# Designing a nanobody against a PadR family regulator

The target was a PadR family transcriptional regulator from Thermoprotei.

Target sequence: MPKRRPRIKAVERFKKKLTIGNLWIYIIKILTLENPLKAYDVKKRLLDLYGIKPATVTVYAVLYKMCREGLIETVRVGGETLYRPTKRGVEALNEARKIIRNIENILE

Starting nanobody, numbered sequentially along the chain: QVQLVESGGGLVQVGGSLRLSCVVSGSIFSSRLVGWYRQAPGKRREMVADITFLGDTNYAGSVKGRFTISRDNAKKTSYLQMNNVKPEDTGVYYCRLAGLDGYWGQGTQVTVSS

Computed backbone of the complex, before any changes:
């Protein structure tokens, strides 16, 4: 019986770079749909909406970096630290959309 | 707004095949994880298979190698190909589109008979 074709390694690396390697895109998108959110809820949304399963430490590291870059900001609600997008973060997401569109055009 | 309609269920003999379809109304289909779940009488609903917006698949151990999930973003449709079915595959099969609370279809009955 014929076997299923093996996965193409380059494509698998590409998927990882587009998901785990660029979580900030999906995090900003999530936060535009629902904010403010706890870090745990951001991780849950990555899984629930997109099937992206980063390690907990990775999510917290990315959120920290995004805060330092001014893409998101913290809000204190009931003693909890929550996150929301900034205007700079929404602008960055829009730039990413344009870049992805141009890449798609190259691949046509 | 978003509606999911499953179809293709019915009676199937042990060892046979059946293809379920889930048609989704709404442009968000192509951006979200799609899952198939099933519920046998008296049991909790369980995941059977899911597929990400990038086409990565995941299967419950009990169906791996027998079932294949796929999606066609142009038709806003997910398929579940069920091969070599067993009596334990009997149940109501539900399609789910990922969302904050998720979107569910009404389900389609699959009955495996000997």
């Amino acid at each position: 019986m014929p076997k299923r074709r093996p996965r193409i390694k380059a494509v698998e690396r590409f998927k990882k770079k587009l998901t785990i390697g660029n979580l900030w895109i999906y995090i900003i998108k999530i936060l535009t749909l629902e904010n403010p959110l706890k870090a745990y809820d951001v991780k849950k949304r990555l899984l629930d909406l997109y099937g992206i399963k980063p390690a907990t430490v990775t999510v917290y590291a990315v959120l920290y970096k995004m805060c330092r870059e001014g893409l998101i900001e913290t809000v204190r609600v009931g003693g909890e630290t929550l996150y929301r997008p900034t205007k700079r973060g929404v602008e960055a997401l829009n730039e990413a959309r344009k870049i992805i569109r141009n890449i798609e055009n190259i691949l046509e | 707004q978003v509606q999911l309609v499953e179809s293709g269920g019915g009676l199937v003999q042990v060892g046979g095949s059946l293809r379920l379809s889930c048609v989704v109304s709404g442009s968000i289909f192509s951006s979200r994880l799609v899952g198939w779940y099933r519920q046998a009488p008296g049991k909790r609903r369980e995941m059977v298979a899911d597929i990400t917006f990038l086409g990565d698949t995941n299967y419950a151990g009990s169906v791996k190698g027998r079932f294949t999930i796929s999606r066609d973003n142009a038709k806003k449709t997910s398929y579940l190909q069920m091969n070599n079915v067993k009596p334990e595959d009997t149940g109501v099969y539900y399609c789910r589109l990922a969302g904050l609370d998720g979107y569910w279809g009404q389900g389609t009955q699959v009955t495996v008979s000997s």

Every structure and binding effect here came from computation, not from an experiment.

## The charged contacts

Our first mutant had glutamate in place of Asp56 and arginine in place of Leu100. In CDR2, Asp56 had formed a salt bridge with the target's Lys15, close to its Glu12. In CDR3, Leu100 had rested against the target's Glu34 and Arg45.

By the model, binding was about as likely as before, so the starting design remained the parent sequence. Arg100 gained a salt bridge to Glu34 but sat near the positive Arg45, while Glu56 touched Lys15 without bridging to it. Gains and losses may have cancelled.

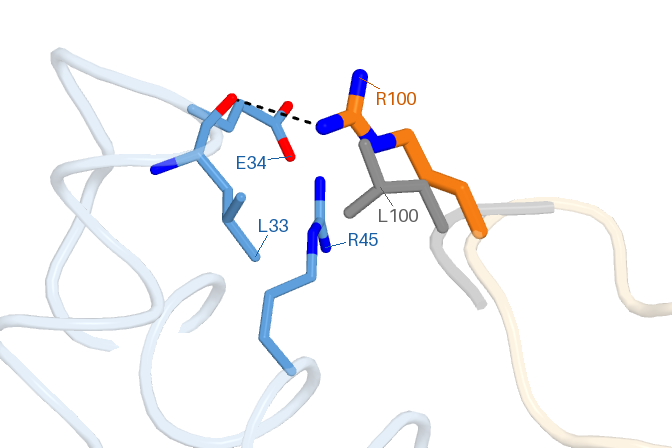
Arginine in place of Leu100, with the old side chain gray, the new one orange, and target Leu33, Glu34 and Arg45 blue. Dashes in these pictures mark polar contacts in a single prediction; only those that persist from model to model count as bonds in the text.

## CDR2 and the target's surface around Gly51

Next came asparagine in place of Thr52 and lysine in place of Asn58. Thr52 had lain against the target's Gly51, and Asn58 had grazed its Lys53.

The model judged this mutant more likely to bind, and it became the parent sequence. Asn52 hydrogen-bonded to the backbone of Gly51, the binder's Phe53 picked up the target's Ile52, and Lys58 made no lasting contact. The hydrogen bond was a plausible reason, but neither change was tried alone.

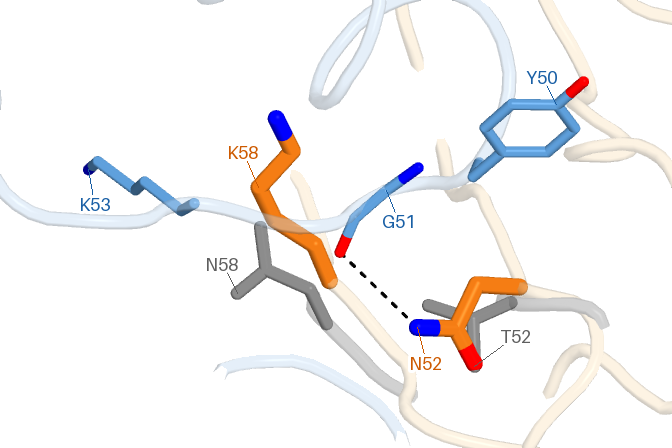
Asparagine in place of Thr52 and lysine in place of Asn58, with target Tyr50, Gly51 and Lys53.

Valine in place of Asn52 then swapped Gly51's hydrogen-bonding partner for a branched hydrocarbon. Predicted binding became far less likely, and asparagine stayed. The model could not place this mutant reliably. Valine resembles the original threonine in shape, so the missing polar group probably mattered.

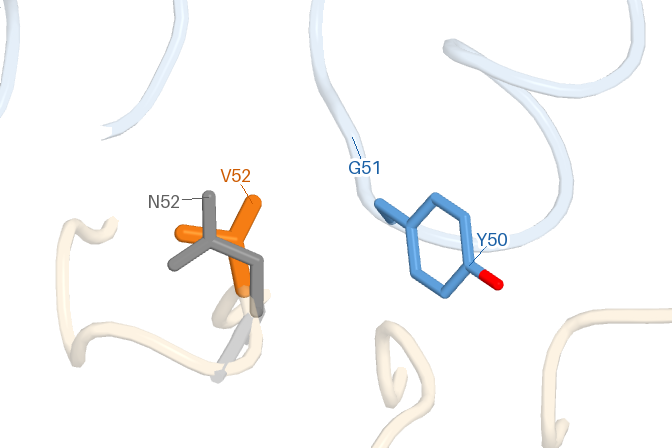
Valine in place of Asn52, beside target Tyr50 and Gly51.

What about glutamine in place of Asn52? That kept the amide that had bonded to Gly51, one carbon farther out. This mutant was also far less likely to bind, by the model, and had no dependable pose. The amide's reach apparently mattered too.

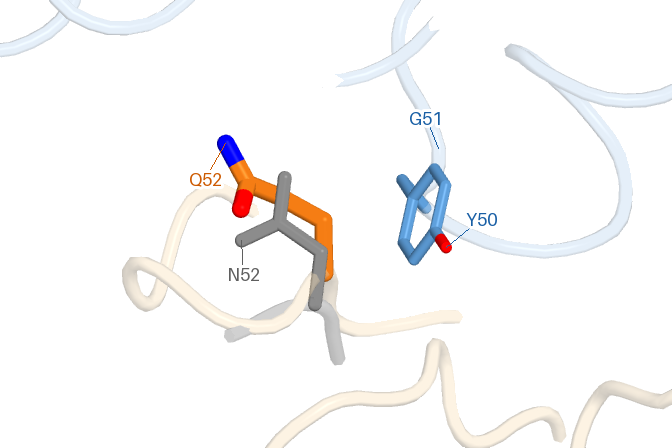
Glutamine in place of Asn52, beside target Tyr50 and Gly51.

One position along came glutamate in place of Phe53, whose ring had nestled against the target's Tyr26, Tyr50 and Ile52. The computed chance of binding fell sharply, and the change was dropped. No clear complex emerged, presumably because a charge is costly to bury among aromatic and aliphatic side chains.

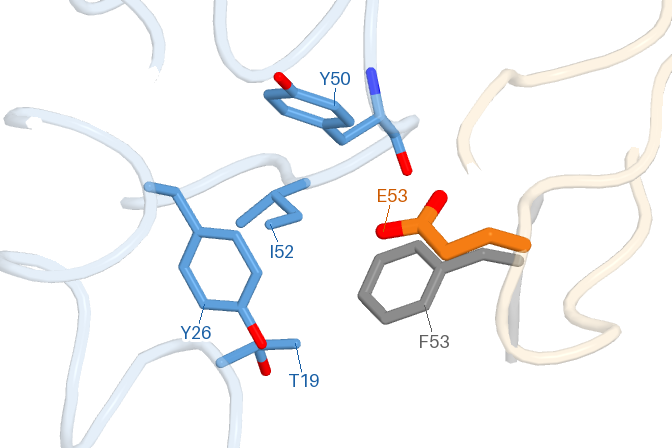
Glutamate in place of Phe53, laid onto the parent's pose, with target Thr19, Tyr26, Tyr50 and Ile52.

## The loops around target Leu49 and Tyr50

In CDR3, the next mutant had tyrosine in place of Ala98, which had sat against the target's Leu49. It was less likely to bind, by the model, and was set aside. Tyr98 only brushed the target's Asp48. The binder's Leu100 moved from Glu34 to Leu49, and its Leu33 gained contact with Gly51. The ring seemed too bulky for the spot a methyl group had filled.

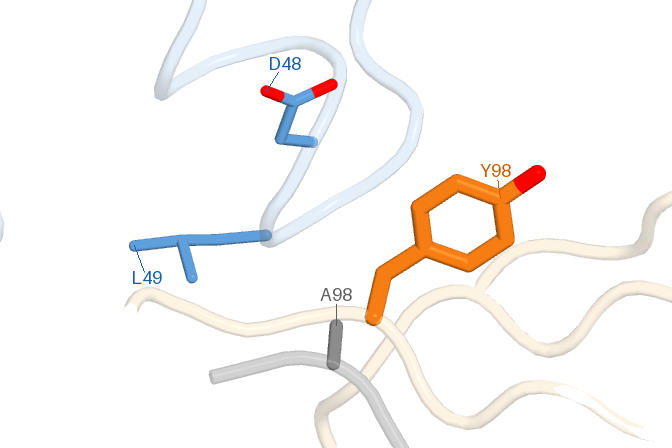
Tyrosine in place of Ala98, near target Asp48 and Leu49.

In CDR1 came aspartate in place of Ser31, along with serine in place of Arg32. Ser31 had skimmed the target's Leu49 and Tyr50, and Arg32 had leaned on that tyrosine. The model made binding far less likely, and neither change was kept. With no trustworthy pose, the cause could have been the added negative charge, the lost arginine, or both.

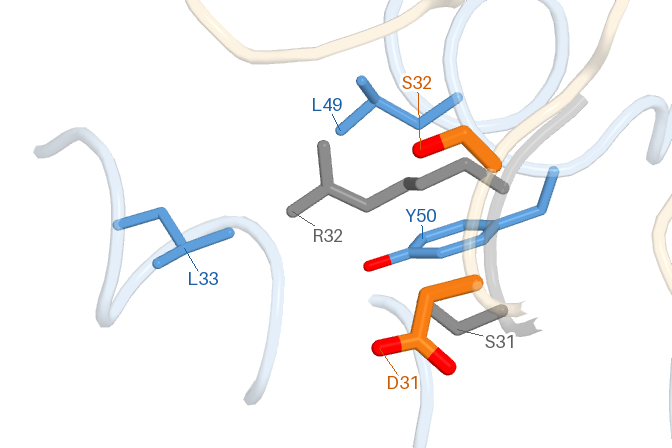
Aspartate in place of Ser31 and serine in place of Arg32, with target Leu33, Leu49 and Tyr50.

Back in CDR2, tyrosine in place of Asn52 offered a ring and a hydroxyl where the amide had bonded to the target's Gly51. Binding was predicted to be much less likely, so the parent sequence stood. No convincing arrangement appeared, and the hydroxyl probably lay too far out to replace the amide.

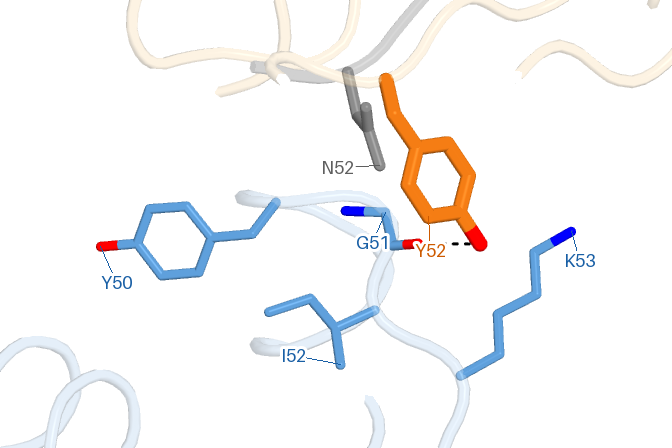
Tyrosine in place of Asn52, with target Tyr50, Gly51, Ile52 and Lys53.

Then came alanine in place of Gly99, a CDR3 residue in faint contact with the target's Leu49. This mutant was more likely to bind, by the model, and took over as the parent sequence. Ala99 touched Leu49 just as lightly, so contacts did not explain the gain. Alanine may have steadied the loop, since it allows fewer backbone shapes than glycine.

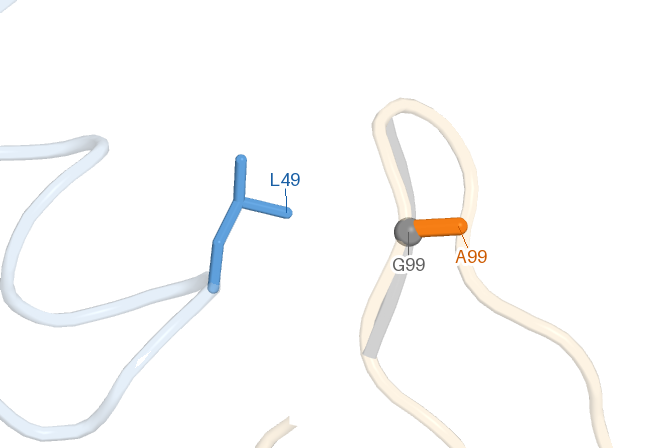
Alanine in place of Gly99, near target Leu49.

Tryptophan in place of Ala99 put a much larger group at that same glancing contact. The modelled likelihood of binding dropped steeply, and alanine was retained. The nanobody found no reliable position, which suggested too little room for the double ring.

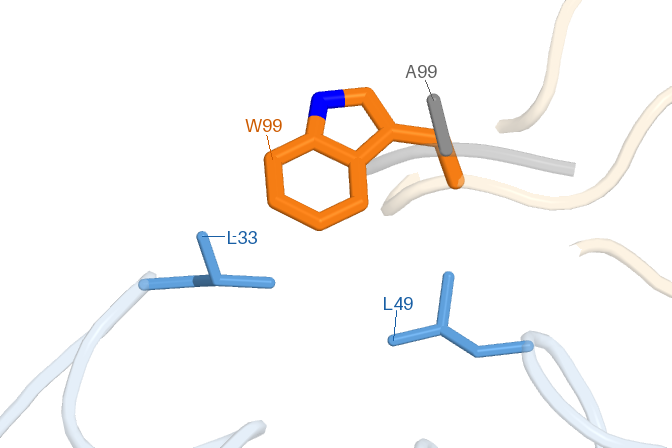
Tryptophan in place of Ala99, near target Leu33 and Leu49.

With phenylalanine in place of Asn52, a plain ring replaced the amide bonded to the target's Gly51. The model rated this mutant far less likely to bind, and it was discarded. Phe52 lay against Gly51 without the hydrogen bond, and the binder's Arg32 reached the target's Leu49. Together, these variants suggested that the position needed something both short and polar.

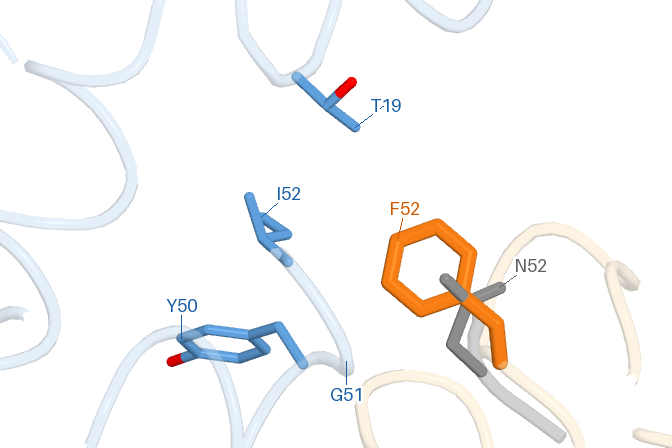
Phenylalanine in place of Asn52, with target Thr19, Tyr50, Gly51 and Ile52.

Isoleucine in place of Arg32 changed the CDR1 side chain resting on the target's Tyr50. Computed binding was much less likely, and arginine stayed. There was no firm pose to inspect, but isoleucine may have lacked the length or the charged tip that lets arginine lie along an aromatic ring.

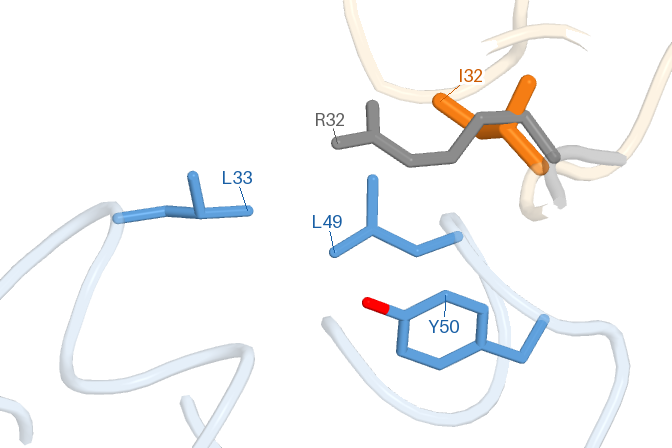
Isoleucine in place of Arg32, with target Leu33, Leu49 and Tyr50.

Another mutant had isoleucine in place of Leu100, which had been touching the target's Leu33 and Glu34. The predicted chance of binding hardly moved, and the parent sequence was kept. Ile100 held Glu34 but lost the target's Leu33, while the binder's Arg32 gained Leu49. This position seemed fairly tolerant.

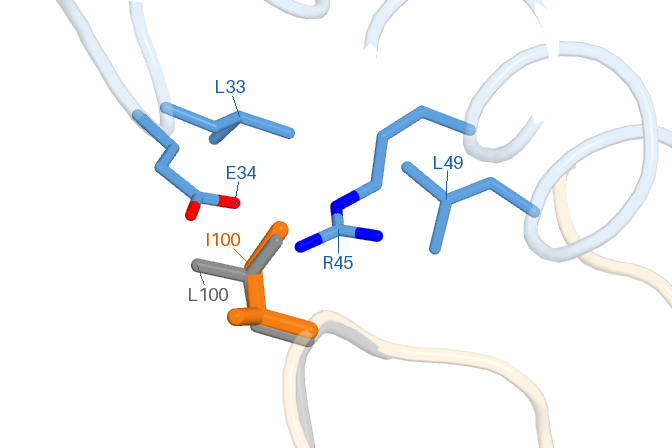
Isoleucine in place of Leu100, with target Leu33, Glu34, Arg45 and Leu49.

Next was aspartate in place of the binder's own Leu33, whose backbone had hydrogen-bonded to the backbone of the target's Leu49. By the model, this mutant was far less likely to bind, and it went no further. Its placement was uncertain. Aspartate could in principle make the same bond, but its charge may have disturbed the loop or suited the hydrophobic neighbours poorly.

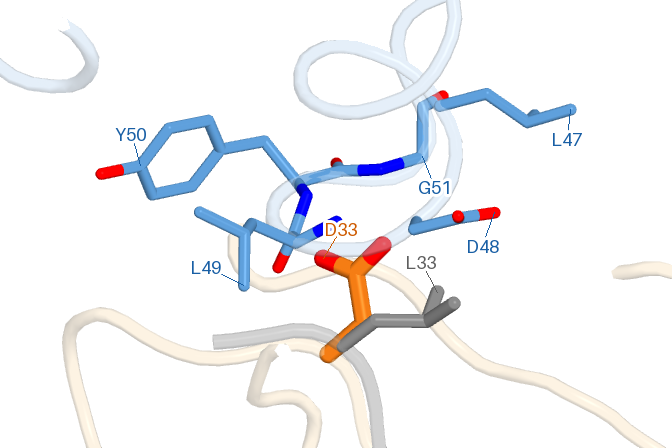
Aspartate in place of binder Leu33, laid onto the parent's pose, with target Leu47 through Gly51.

## The edges of the interface and the aromatic patch

Alanine in place of Gly102 altered a CDR3 residue with no consistent target contact. The model found binding more likely, and this became the parent sequence. Ala102 also stayed clear of the target, though the binder's Arg32 gained the target's Leu49. Any benefit was presumably indirect, perhaps through a less flexible loop.

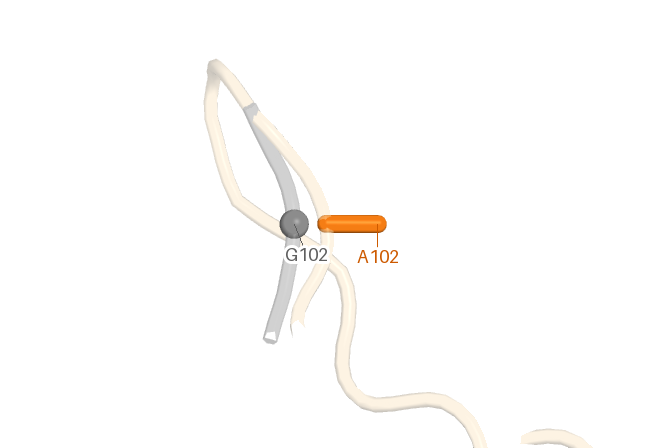
Alanine in place of Gly102, with no target residue near enough to draw.

In CDR2 came methionine in place of Phe53 and serine in place of Gly55. Phe53 had pressed against the target's Tyr26, Tyr50 and Ile52, and Gly55 had just reached its Arg7. This mutant was less likely to bind, by the model, and was not kept. Met53 touched the same residues as the ring, while Ser55 held no steady contact. Methionine may have fitted less snugly, or the loop may have needed glycine, but the pair could not separate those explanations.

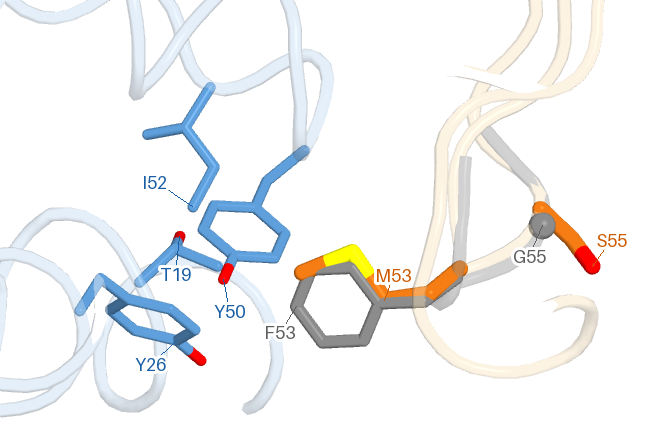
Methionine in place of Phe53 and serine in place of Gly55, with target Thr19, Tyr26, Tyr50 and Ile52.

## The whole interface

The best design carried asparagine in place of Thr52, lysine in place of Asn58, and alanine in place of both Gly99 and Gly102. By the model, it was far more likely to bind than the start, although confidence in its predicted interface was only moderate.

Final sequence: QVQLVESGGGLVQVGGSLRLSCVVSGSIFSSRLVGWYRQAPGKRREMVADINFLGDTKYAGSVKGRFTISRDNAKKTSYLQMNNVKPEDTGVYYCRLAALDAYWGQGTQVTVSS

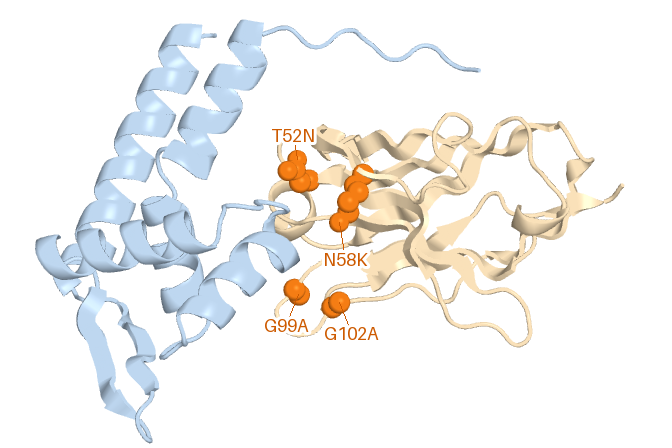
The final complex, with the target pale blue, the binder pale orange and the changed side chains as orange spheres.

So what did this target want? The predictions favored a binder gripping the target's stretch from Leu49 to Ile52. The binder's Leu33 bonded backbone to backbone with Leu49, and its short, polar Asn52 bonded to Gly51. Around them, they favored a long arginine at 32 over the target's Leu49 and Tyr50, and a hydrophobic side chain at 53, with phenylalanine the best of those tried. The binder's Leu54 and Asp56 held the target's Lys15.

In CDR3, the predictions favored alanine at 98, 99 and 102, with some freedom at 100. They went against large or nonpolar side chains at binder position 52, bulky rings at 98 and 99, negative charges at 33 and 53, and giving up Arg32.